Designing a minibinder against 6,7-dimethyl-8-ribityllumazine synthase

The target was 6,7-dimethyl-8-ribityllumazine synthase from a Gammaproteobacteria bacterium.

Target sequence: MTEIGKTEINIDKKDYSQYHILIISTSWNREIIDRMREDAISELREFKVNKIHNIEVPGAFELSQAAEKFIDSYDAVLALGTIIKGETYHFEVLAHETARSLSQVSISNKKPVIFGVLTTDNELQAKQRAEVKGSEYAKSLIKMIDLFSKDAAD

Starting binder: SVERFRELVDEAAEEGEFSDEAMEEMAELGKDMTLDEVFAAFREHPEMYDDFPYLLGILQREMIAEANQ

Backbone model:
């Protein structure tokens, strides 16, 4: 049933091709982020999501700023990044504020914003998680697009 | 309550997953919580943010619905 450390996500078989998606990626830890972005795009295309725009920002702190700046033109945002405890003096604060500020962008704009930021103890853990997380984040994004569209009309 | 929400987060962190029942309860509890209260419950578990983006999305949606009342 539940597989190692994650929730199973059931996605309705629908036409998602009309949705415009913004992927915002950090340039920090590029190898890790490129893997996640490639996997996420591949997964989105499995659900016929092809209107995907990609932008790049320096680091995790800039993710919410870019999301707030551009979200009006898109239906949903996927923010990709890494925050690694051994590389970040204020790891807990940065992880907390990045997740909180991206959630605030979602709430203020009434659109899904997926926190696709790896929060790990070290780079090896981030590389390992990047092997599966890009696809998982994309599935979460699609599911949330569907849920937002259904309940927003109530 | 905020305490119940935190208990659910702590339990999920120990077990590595949220059950469907836990997610439903957290969504309901979140309706009466501020964003700061929600993220305070996750403060002890920053690694959970990258494991549970679906739950965060659900909470975002519930807070949007509550704000529109």
């Amino acid at each position: 049933m539940t597989e190692i450390g994650k929730t199973e996500i059931n996605i309705d078989k629908k036409d998602y091709s009309q949705y415009h998606i913004l992927i915002i990626s950090t340039s920090w830890n590029r190898e890790i982020i490129d893997r996640m972005r490639e996997d996420a795009i591949s997964e989105l295309r499995e659900f016929k999501v092809n209107k995907i725009h990609n932008i790049e920002v320096p680091g995790a702190f800039e993710l919410s700023q870019a999301a707030e700046k551009f979200i009006d033109s898109y239906d949903a945002v996927l923010a990709l990044g890494t925050i690694i405890k051994g590389e970040t003096y204020h790891f807990e604060v940065l992880a907390h504020e990045t997740a909180r500020s991206l959630s605030q962008v979602s709430i203020s704009n009434k659109k899904p914003v997926i926190f696709g930021v790896l929060t790990t103890d070290n780079e090896l853990q981030a590389k390992q998680r990047a092997e599966v997380k890009g696809s998982e984040y994309a599935k979460s994004l699609i599911k949330m697009i569907d849920l937002f569209s259904k309940d927003a009309a109530d | 309550s905020v305490e119940r929400f935190r208990e659910l987060v702590d339990e999920a962190a120990e077990e590595g997953e949220f059950s469907d029942e836990a997610m439903e309860e957290m969504a309901e509890l979140g309706k009466d919580m501020t964003l700061d209260e929600v993220f305070a419950a996750f403060r002890e578990h920053p690694e959970m943010y990258d494991d549970f983006p679906y739950l965060l999305g659900i909470l975002q949606r519930e807070m949007i619905a509550e704000a529109n009342q």

Every structure here, and every gain, loss or tie, is a computational estimate rather than a measurement.

Step 1. When D50S/I64E was put into the binder, predicted affinity fell. The substitutions removed a negative charge from the binder's helix 4 and added one to helix 5. Neither this variant nor the starting design had a reliable placement on the target, so no contact could explain the drop. The starting design remained the incumbent, the best so far.

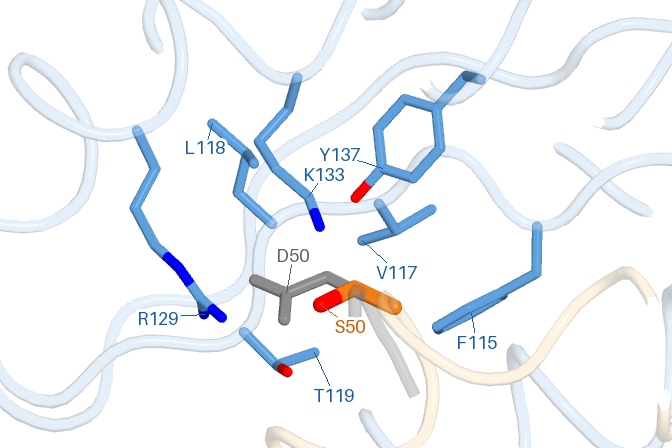
D50S near target Val117, Thr119 and Tyr137, with the old side chain gray, the new one orange and target residues blue. Each close-up shows one of several predicted models, with close polar atoms joined by dashes; a bond that most other predictions lack is treated as absent in the text.

Step 2. What Y49L did was reduce predicted binding. It replaced an aromatic ring and its hydroxyl in helix 4 with a smaller aliphatic side chain. The binder's position was still uncertain, leaving the cause unknown, and the substitution was dropped.

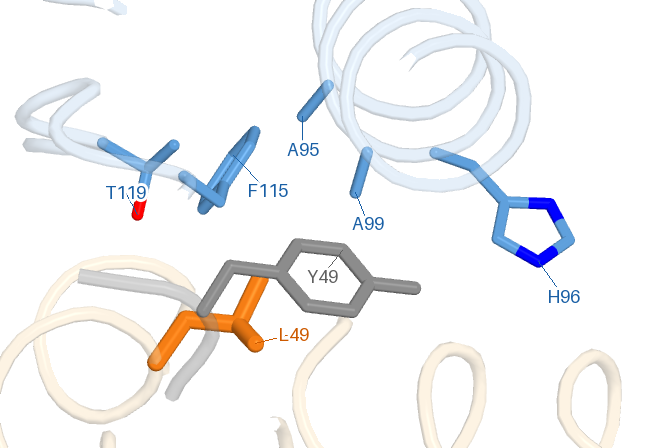
Y49L with target His96, Ala99 and Phe115.

Step 3. Tested computationally, D51N/I64E came out behind the incumbent. It neutralized an acid in helix 4 and again put a charge in place of a hydrophobic residue in helix 5. Two losing variants now shared I64E, which made it a suspect, but it was never tried alone and there were no dependable contacts to inspect.

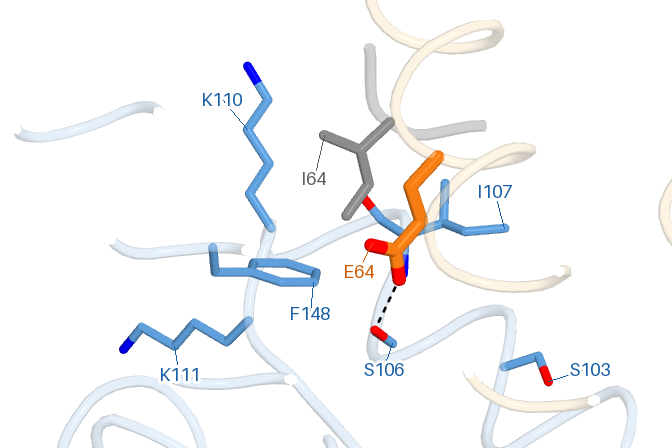
I64E with target Ile107, Lys110 and Phe148.

Step 4. As for F52Y/R61M, the modelled binder ended up binding about as well as before. A loop residue gained a hydroxyl and helix 5 lost a positive charge. With no settled binding mode, the tie said little about either position, and the incumbent stayed.

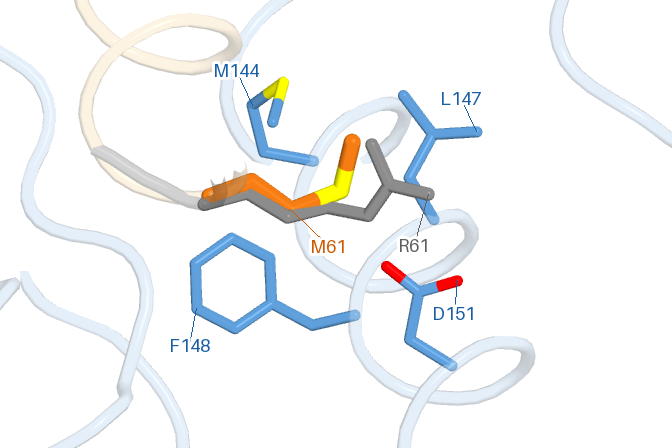
R61M with target Met144, Leu147, Phe148 and Asp151.

Step 5. For F39Y/Y54L, predicted binding showed no clear movement. Helix 3 kept an aromatic ring, now bearing a hydroxyl, while helix 5 exchanged one for leucine. The interface remained unresolved, and neither substitution was kept.

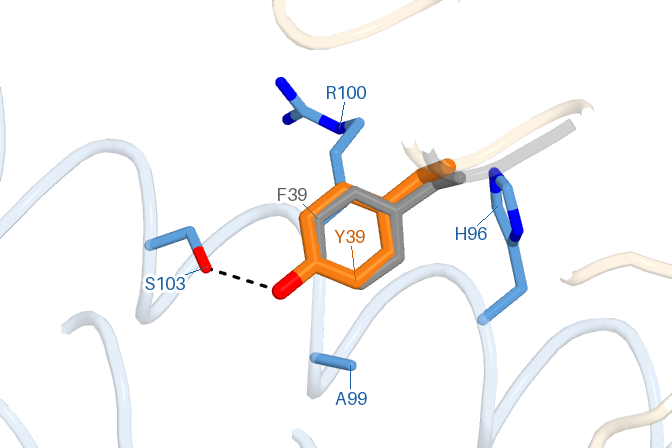
F39Y with target His96, Ala99, Arg100 and Ser103.

Step 6. With D50S/Y54I in the binder, predicted affinity rose, and a well-defined complex appeared for the first time. Binder Ser50, in helix 4, lay against target Leu118, hydrogen-bonded to Thr119 and made a backbone hydrogen bond to Tyr137. Binder Ile54, in helix 5, rested on target Ser140, Lys143 and Met144. A small hydroxyl plausibly suited the first site and a compact hydrophobic group the second. Neither could take sole credit, and D50S had been part of a losing pair in step 1. Both were carried forward.

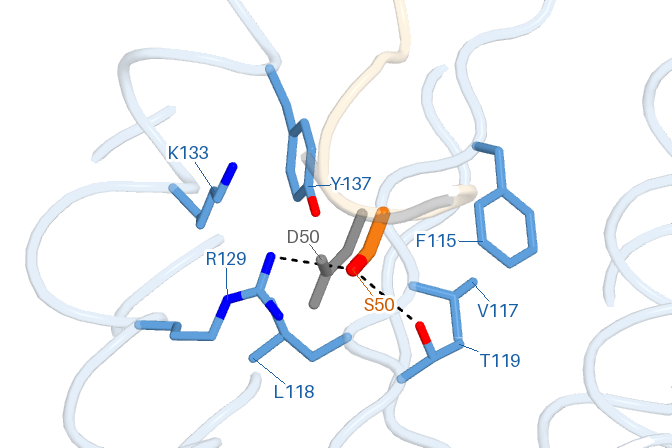
D50S with target Leu118, Thr119 and Tyr137.

Step 7. The effect of F39N/Y49I was to cut predicted binding sharply. Binder Phe39, in helix 3, had covered target His96, Ala99, Arg100 and Ser103, with a backbone hydrogen bond to His96. Binder Tyr49 had contacted target Ala95, His96, Ala99 and Phe115 and also hydrogen-bonded to His96. The variant could no longer be placed reliably, probably because two large rings had been stripped from adjoining patches. The incumbent stood.

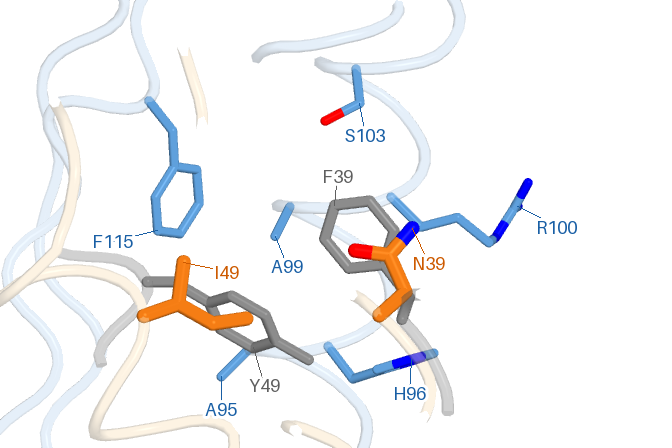
F39N/Y49I with target Ala95, His96, Ala99, Arg100 and Phe115.

Step 8. In the calculation, G57E finished behind the incumbent. Binder Gly57, in helix 5, had only grazed target Met144 and Phe148, and with glutamate the binding mode became uncertain. Light contact need not mean spare room: glycine may have allowed the helix to approach a hydrophobic surface where a carboxylate would be crowded and poorly hydrated.

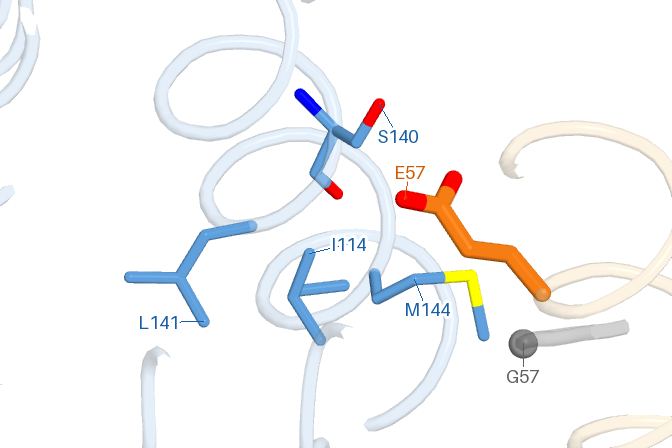
G57E with target Ile114, Ser140, Leu141 and Met144.

Step 9. As for F39Q/Y49S, the binder was predicted to bind far worse. The same two rings gave way, this time both to polar side chains, and again no trustworthy complex remained. Glutamine and serine can form hydrogen bonds, but presumably could not replace the nonpolar cover over target Ala99 and Phe115. The damage could not be divided between the two positions.

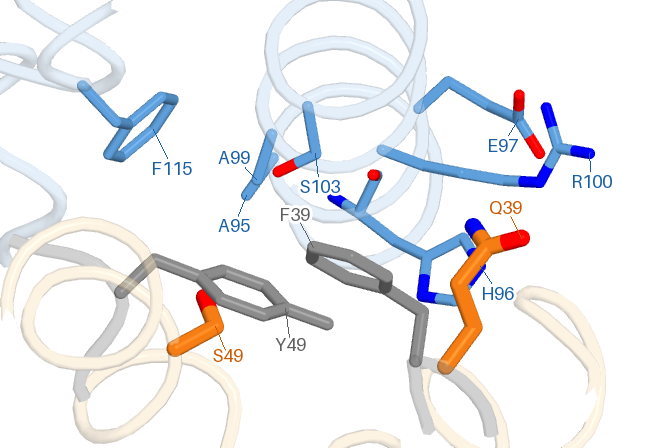
F39Q/Y49S laid onto the earlier pose, with target His96, Ala99, Arg100 and Phe115.

Step 10. For L35I/I64A, the direction of predicted binding was upward. In helix 3, binder Ile35 kept leucine's contacts with target Arg100, Gln104 and Ile107 and added Ser103. In helix 5, binder Ala64 still met target Ile107 and Lys110, gave up Phe148 and gained a backbone hydrogen bond to Lys110. Elsewhere, binder Asp51 lost contact with target Ile4. Different branching at one site and less bulk at the other may have seated the helices better, though their effects were not separated. The pair joined the incumbent.

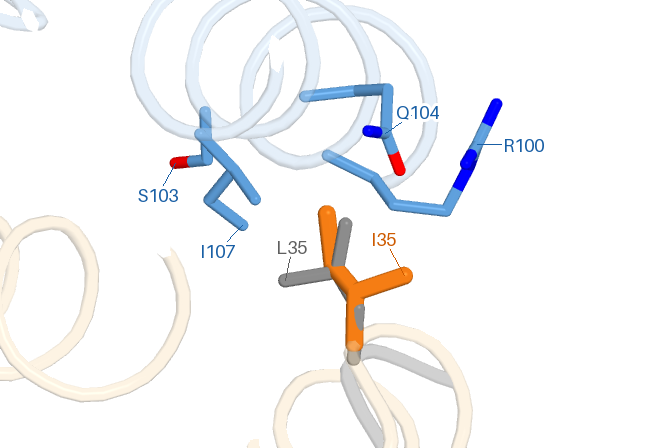
L35I with target Arg100, Ser103, Gln104 and Ile107.

Step 11. Once P53L was introduced, predicted affinity fell steeply. Binder Pro53, early in helix 5, had nestled against target Tyr137 and Ser140, and the leucine variant had no convincing placement. Proline is compact, restricts the backbone and is often comfortable near the start of a helix. Leucine could have lost that constraint or simply been too large, so proline stayed.

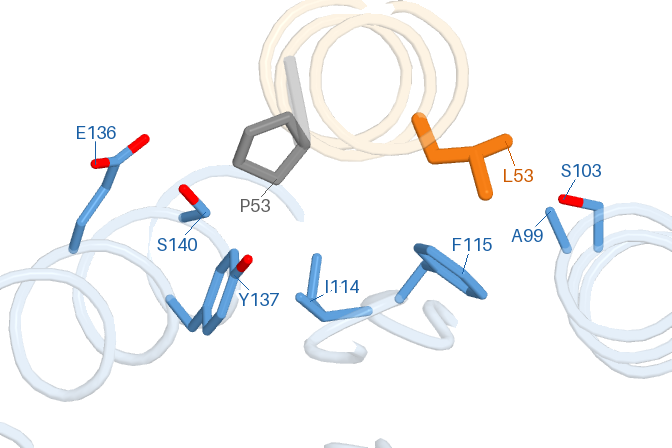
P53L laid onto the earlier pose, with target Phe115, Tyr137 and Ser140.

Step 12. What G57D/N68L did was greatly weaken predicted binding, leaving the binder's position in doubt. Binder Asn68, at the end of helix 5, had touched target Lys110, and leucine removed its polar amide. Aspartate at binder position 57 brought an acid to the site beside target Met144 and Phe148. That echoed step 8, although N68L might have contributed too. Both were discarded.

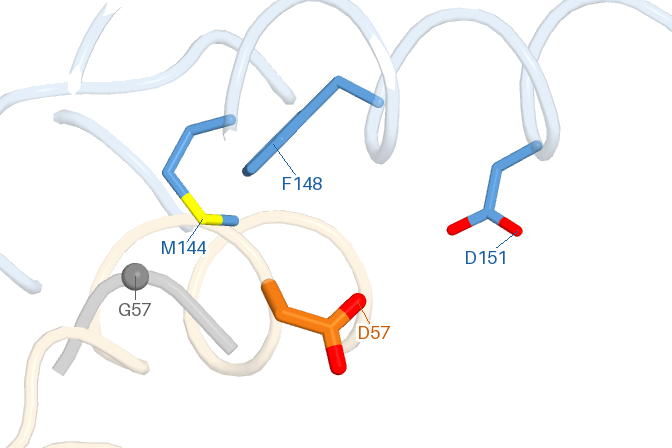
G57D laid onto the earlier pose, with target Met144, Phe148 and Asp151.

Step 13. When modelled, Y49L/E62A came out ahead of the incumbent and replaced it. Binder Leu49 kept target Ala99 and Phe115 but gave up tyrosine's contacts with Ala95 and His96, including the hydrogen bond. Binder position 62, in helix 5, made no consistent target contact before or after. Binder Ser50 traded target Leu118 for Phe115 and gained a hydrogen bond to the backbone of Val117, while binder Asp51 gained a backbone hydrogen bond to target Lys133. The smaller leucine may have let helix 4 settle differently. Yet Y49L alone had lost in step 2, so the gain apparently depended on the intervening substitutions, on E62A, or on both.

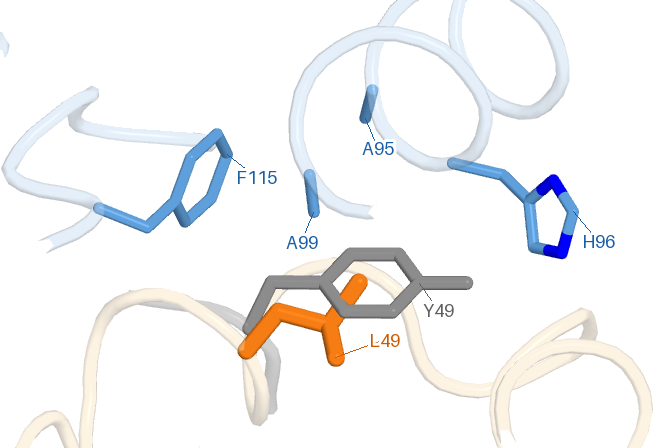
Y49L with target Ala95, His96, Ala99 and Phe115.

Step 14. As for S50I/P53D, the binder ended up with much poorer predicted binding and no dependable pose. Isoleucine lacked the hydroxyl that had equipped binder Ser50 to hydrogen-bond with target Thr119 and the Val117 backbone. Binder Pro53 had by now been contacting target Glu136 as well as Tyr137 and Ser140, so aspartate risked charge repulsion. Either substitution could have caused the loss, and neither was retained.

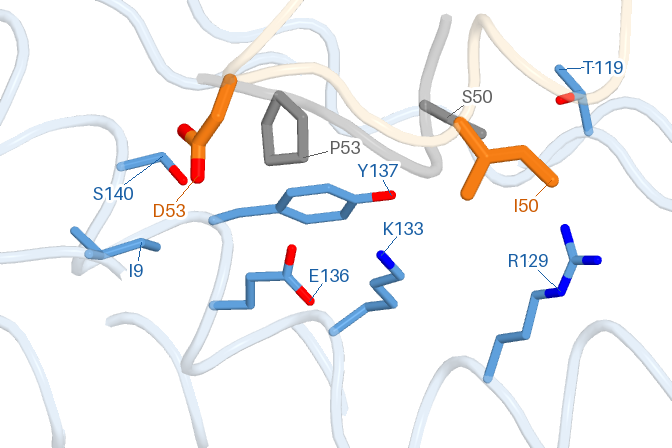
S50I/P53D laid onto the earlier pose, with target Thr119, Glu136, Tyr137 and Ser140.

Step 15. For M23L/D36L, predicted binding went sharply downward. Binder Met23, in helix 2, had no persistent target contact, and binder Asp36, in helix 3, only brushed target Arg100. Such sparse contacts did not explain why the complex became uncertain. Lost attraction to the arginine or disturbed packing within the binder were both possible. The incumbent was unchanged.

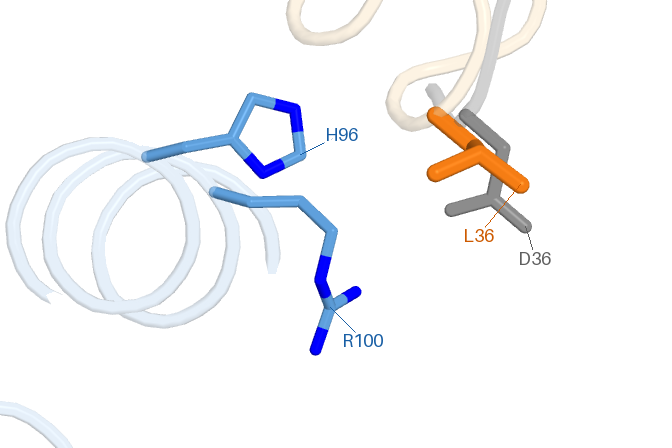
D36L laid onto the earlier pose, with target His96 and Arg100.

Step 16. When L56V went into the binder, predicted affinity rose. In helix 5, binder Leu56 had pressed against target Phe115, whereas the shorter valine made only glancing contact with target Ser103. This substitution was tested alone, so the gain was its own, but the contacts did not account for it. Trimming the side chain perhaps eased crowding and let its neighbors fit better. Val56 was carried forward.

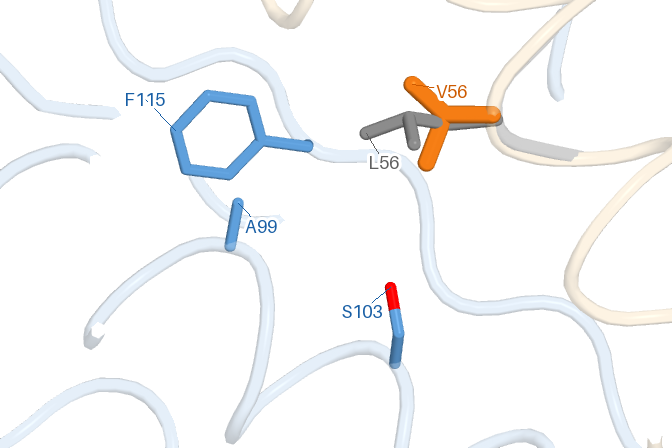
L56V with target Ala99, Ser103 and Phe115.

Step 17. The result of F39L/R61L was a large loss of predicted binding, with no secure placement left. Binder Arg61, in helix 5, had lain along target Met144, Leu147, Phe148 and Asp151, forming a salt bridge with Asp151 and a hydrogen bond to the Leu147 backbone. Leucine could supply neither bond, and at binder position 39 it offered less surface than phenylalanine to the patch around target His96. Either could have mattered, and both were rejected. R61M had been part of a tie in step 4, but that was before any interface was defined.

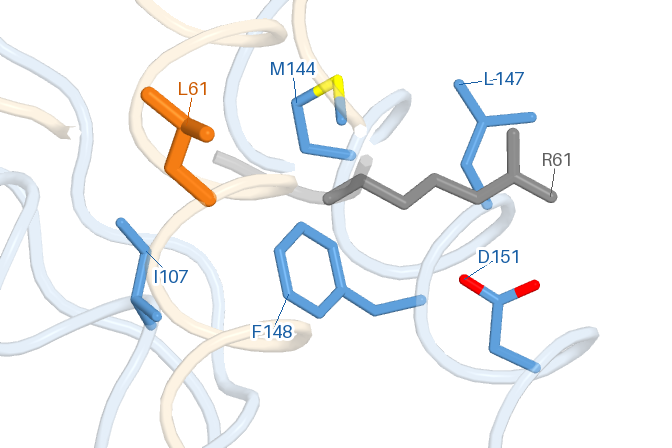
R61L laid onto the earlier pose, with target Met144, Leu147, Phe148 and Asp151.

Step 18. Put to the computational test, D36E fell far behind the incumbent and lost its well-defined binding mode. It kept the negative charge and added just one methylene group at a binder position that had scarcely reached target Arg100. That faint contact did not explain so large an effect. Together with step 15, the result suggested that aspartate's particular geometry mattered, perhaps to the binder's own structure.

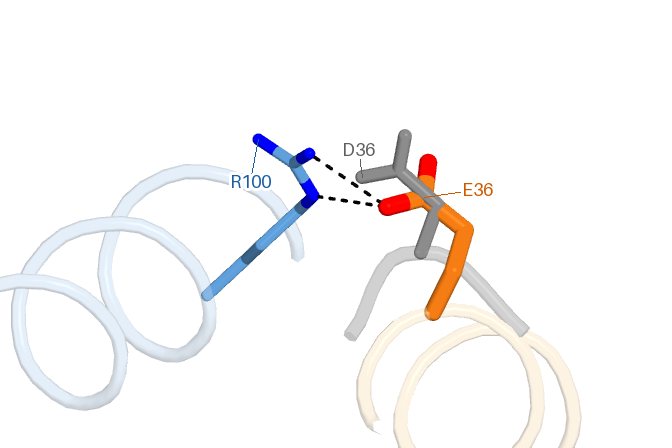
D36E with target Arg100.

The best design overall was the incumbent from step 16, carrying L35I/Y49L/D50S/Y54I/L56V/E62A/I64A. It was predicted to bind far better than the start, with a confidently modelled interface.

Final binder: SVERFRELVDEAAEEGEFSDEAMEEMAELGKDMTIDEVFAAFREHPEMLSDFPILVGILQRAMAAEANQ

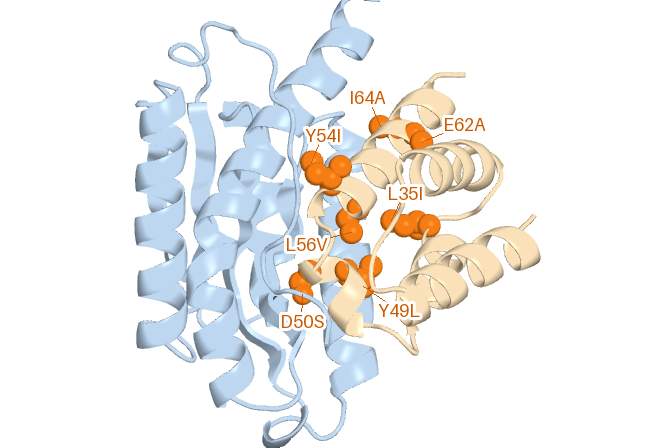
The final complex, with the target pale blue, the binder pale orange and side chains that differ from the start as orange spheres.

Against this target, the predictions favor hydrophobic contact spread over three binder helices. Binder Ile35 and aromatic Phe39 covered the target helix from His96 to Ile107, binder Leu49 met target Ala99 and Phe115, and binder Ile54 and Ile58 shared target Met144. Binder Pro46 and Met63 added contacts with target Phe91 and Ile107, respectively. Compact residues were favored at several binder positions: Pro53, Val56, Gly57 and Ala64.

The favored design also placed polar groups beside specific partners. Binder Ser50 hydrogen-bonded to target Val117 and Thr119, and binder Arg61 formed a salt bridge with target Asp151. In the final model, binder Asp51 paired with target Arg129, binder Gln60 bonded to target Ser103, Ser106 and the Val113 backbone, and binder Asn68 bonded to target Lys110, although none of these bonds was tested in isolation.

The predictions argue most directly against an acid at binder position 57, leucine in place of Pro53 and lengthening Asp36. Less firmly, because the evidence came from paired substitutions, they discourage an acid at position 64, a nonaromatic residue at 39 and hydrophobic replacements for Ser50 or Arg61.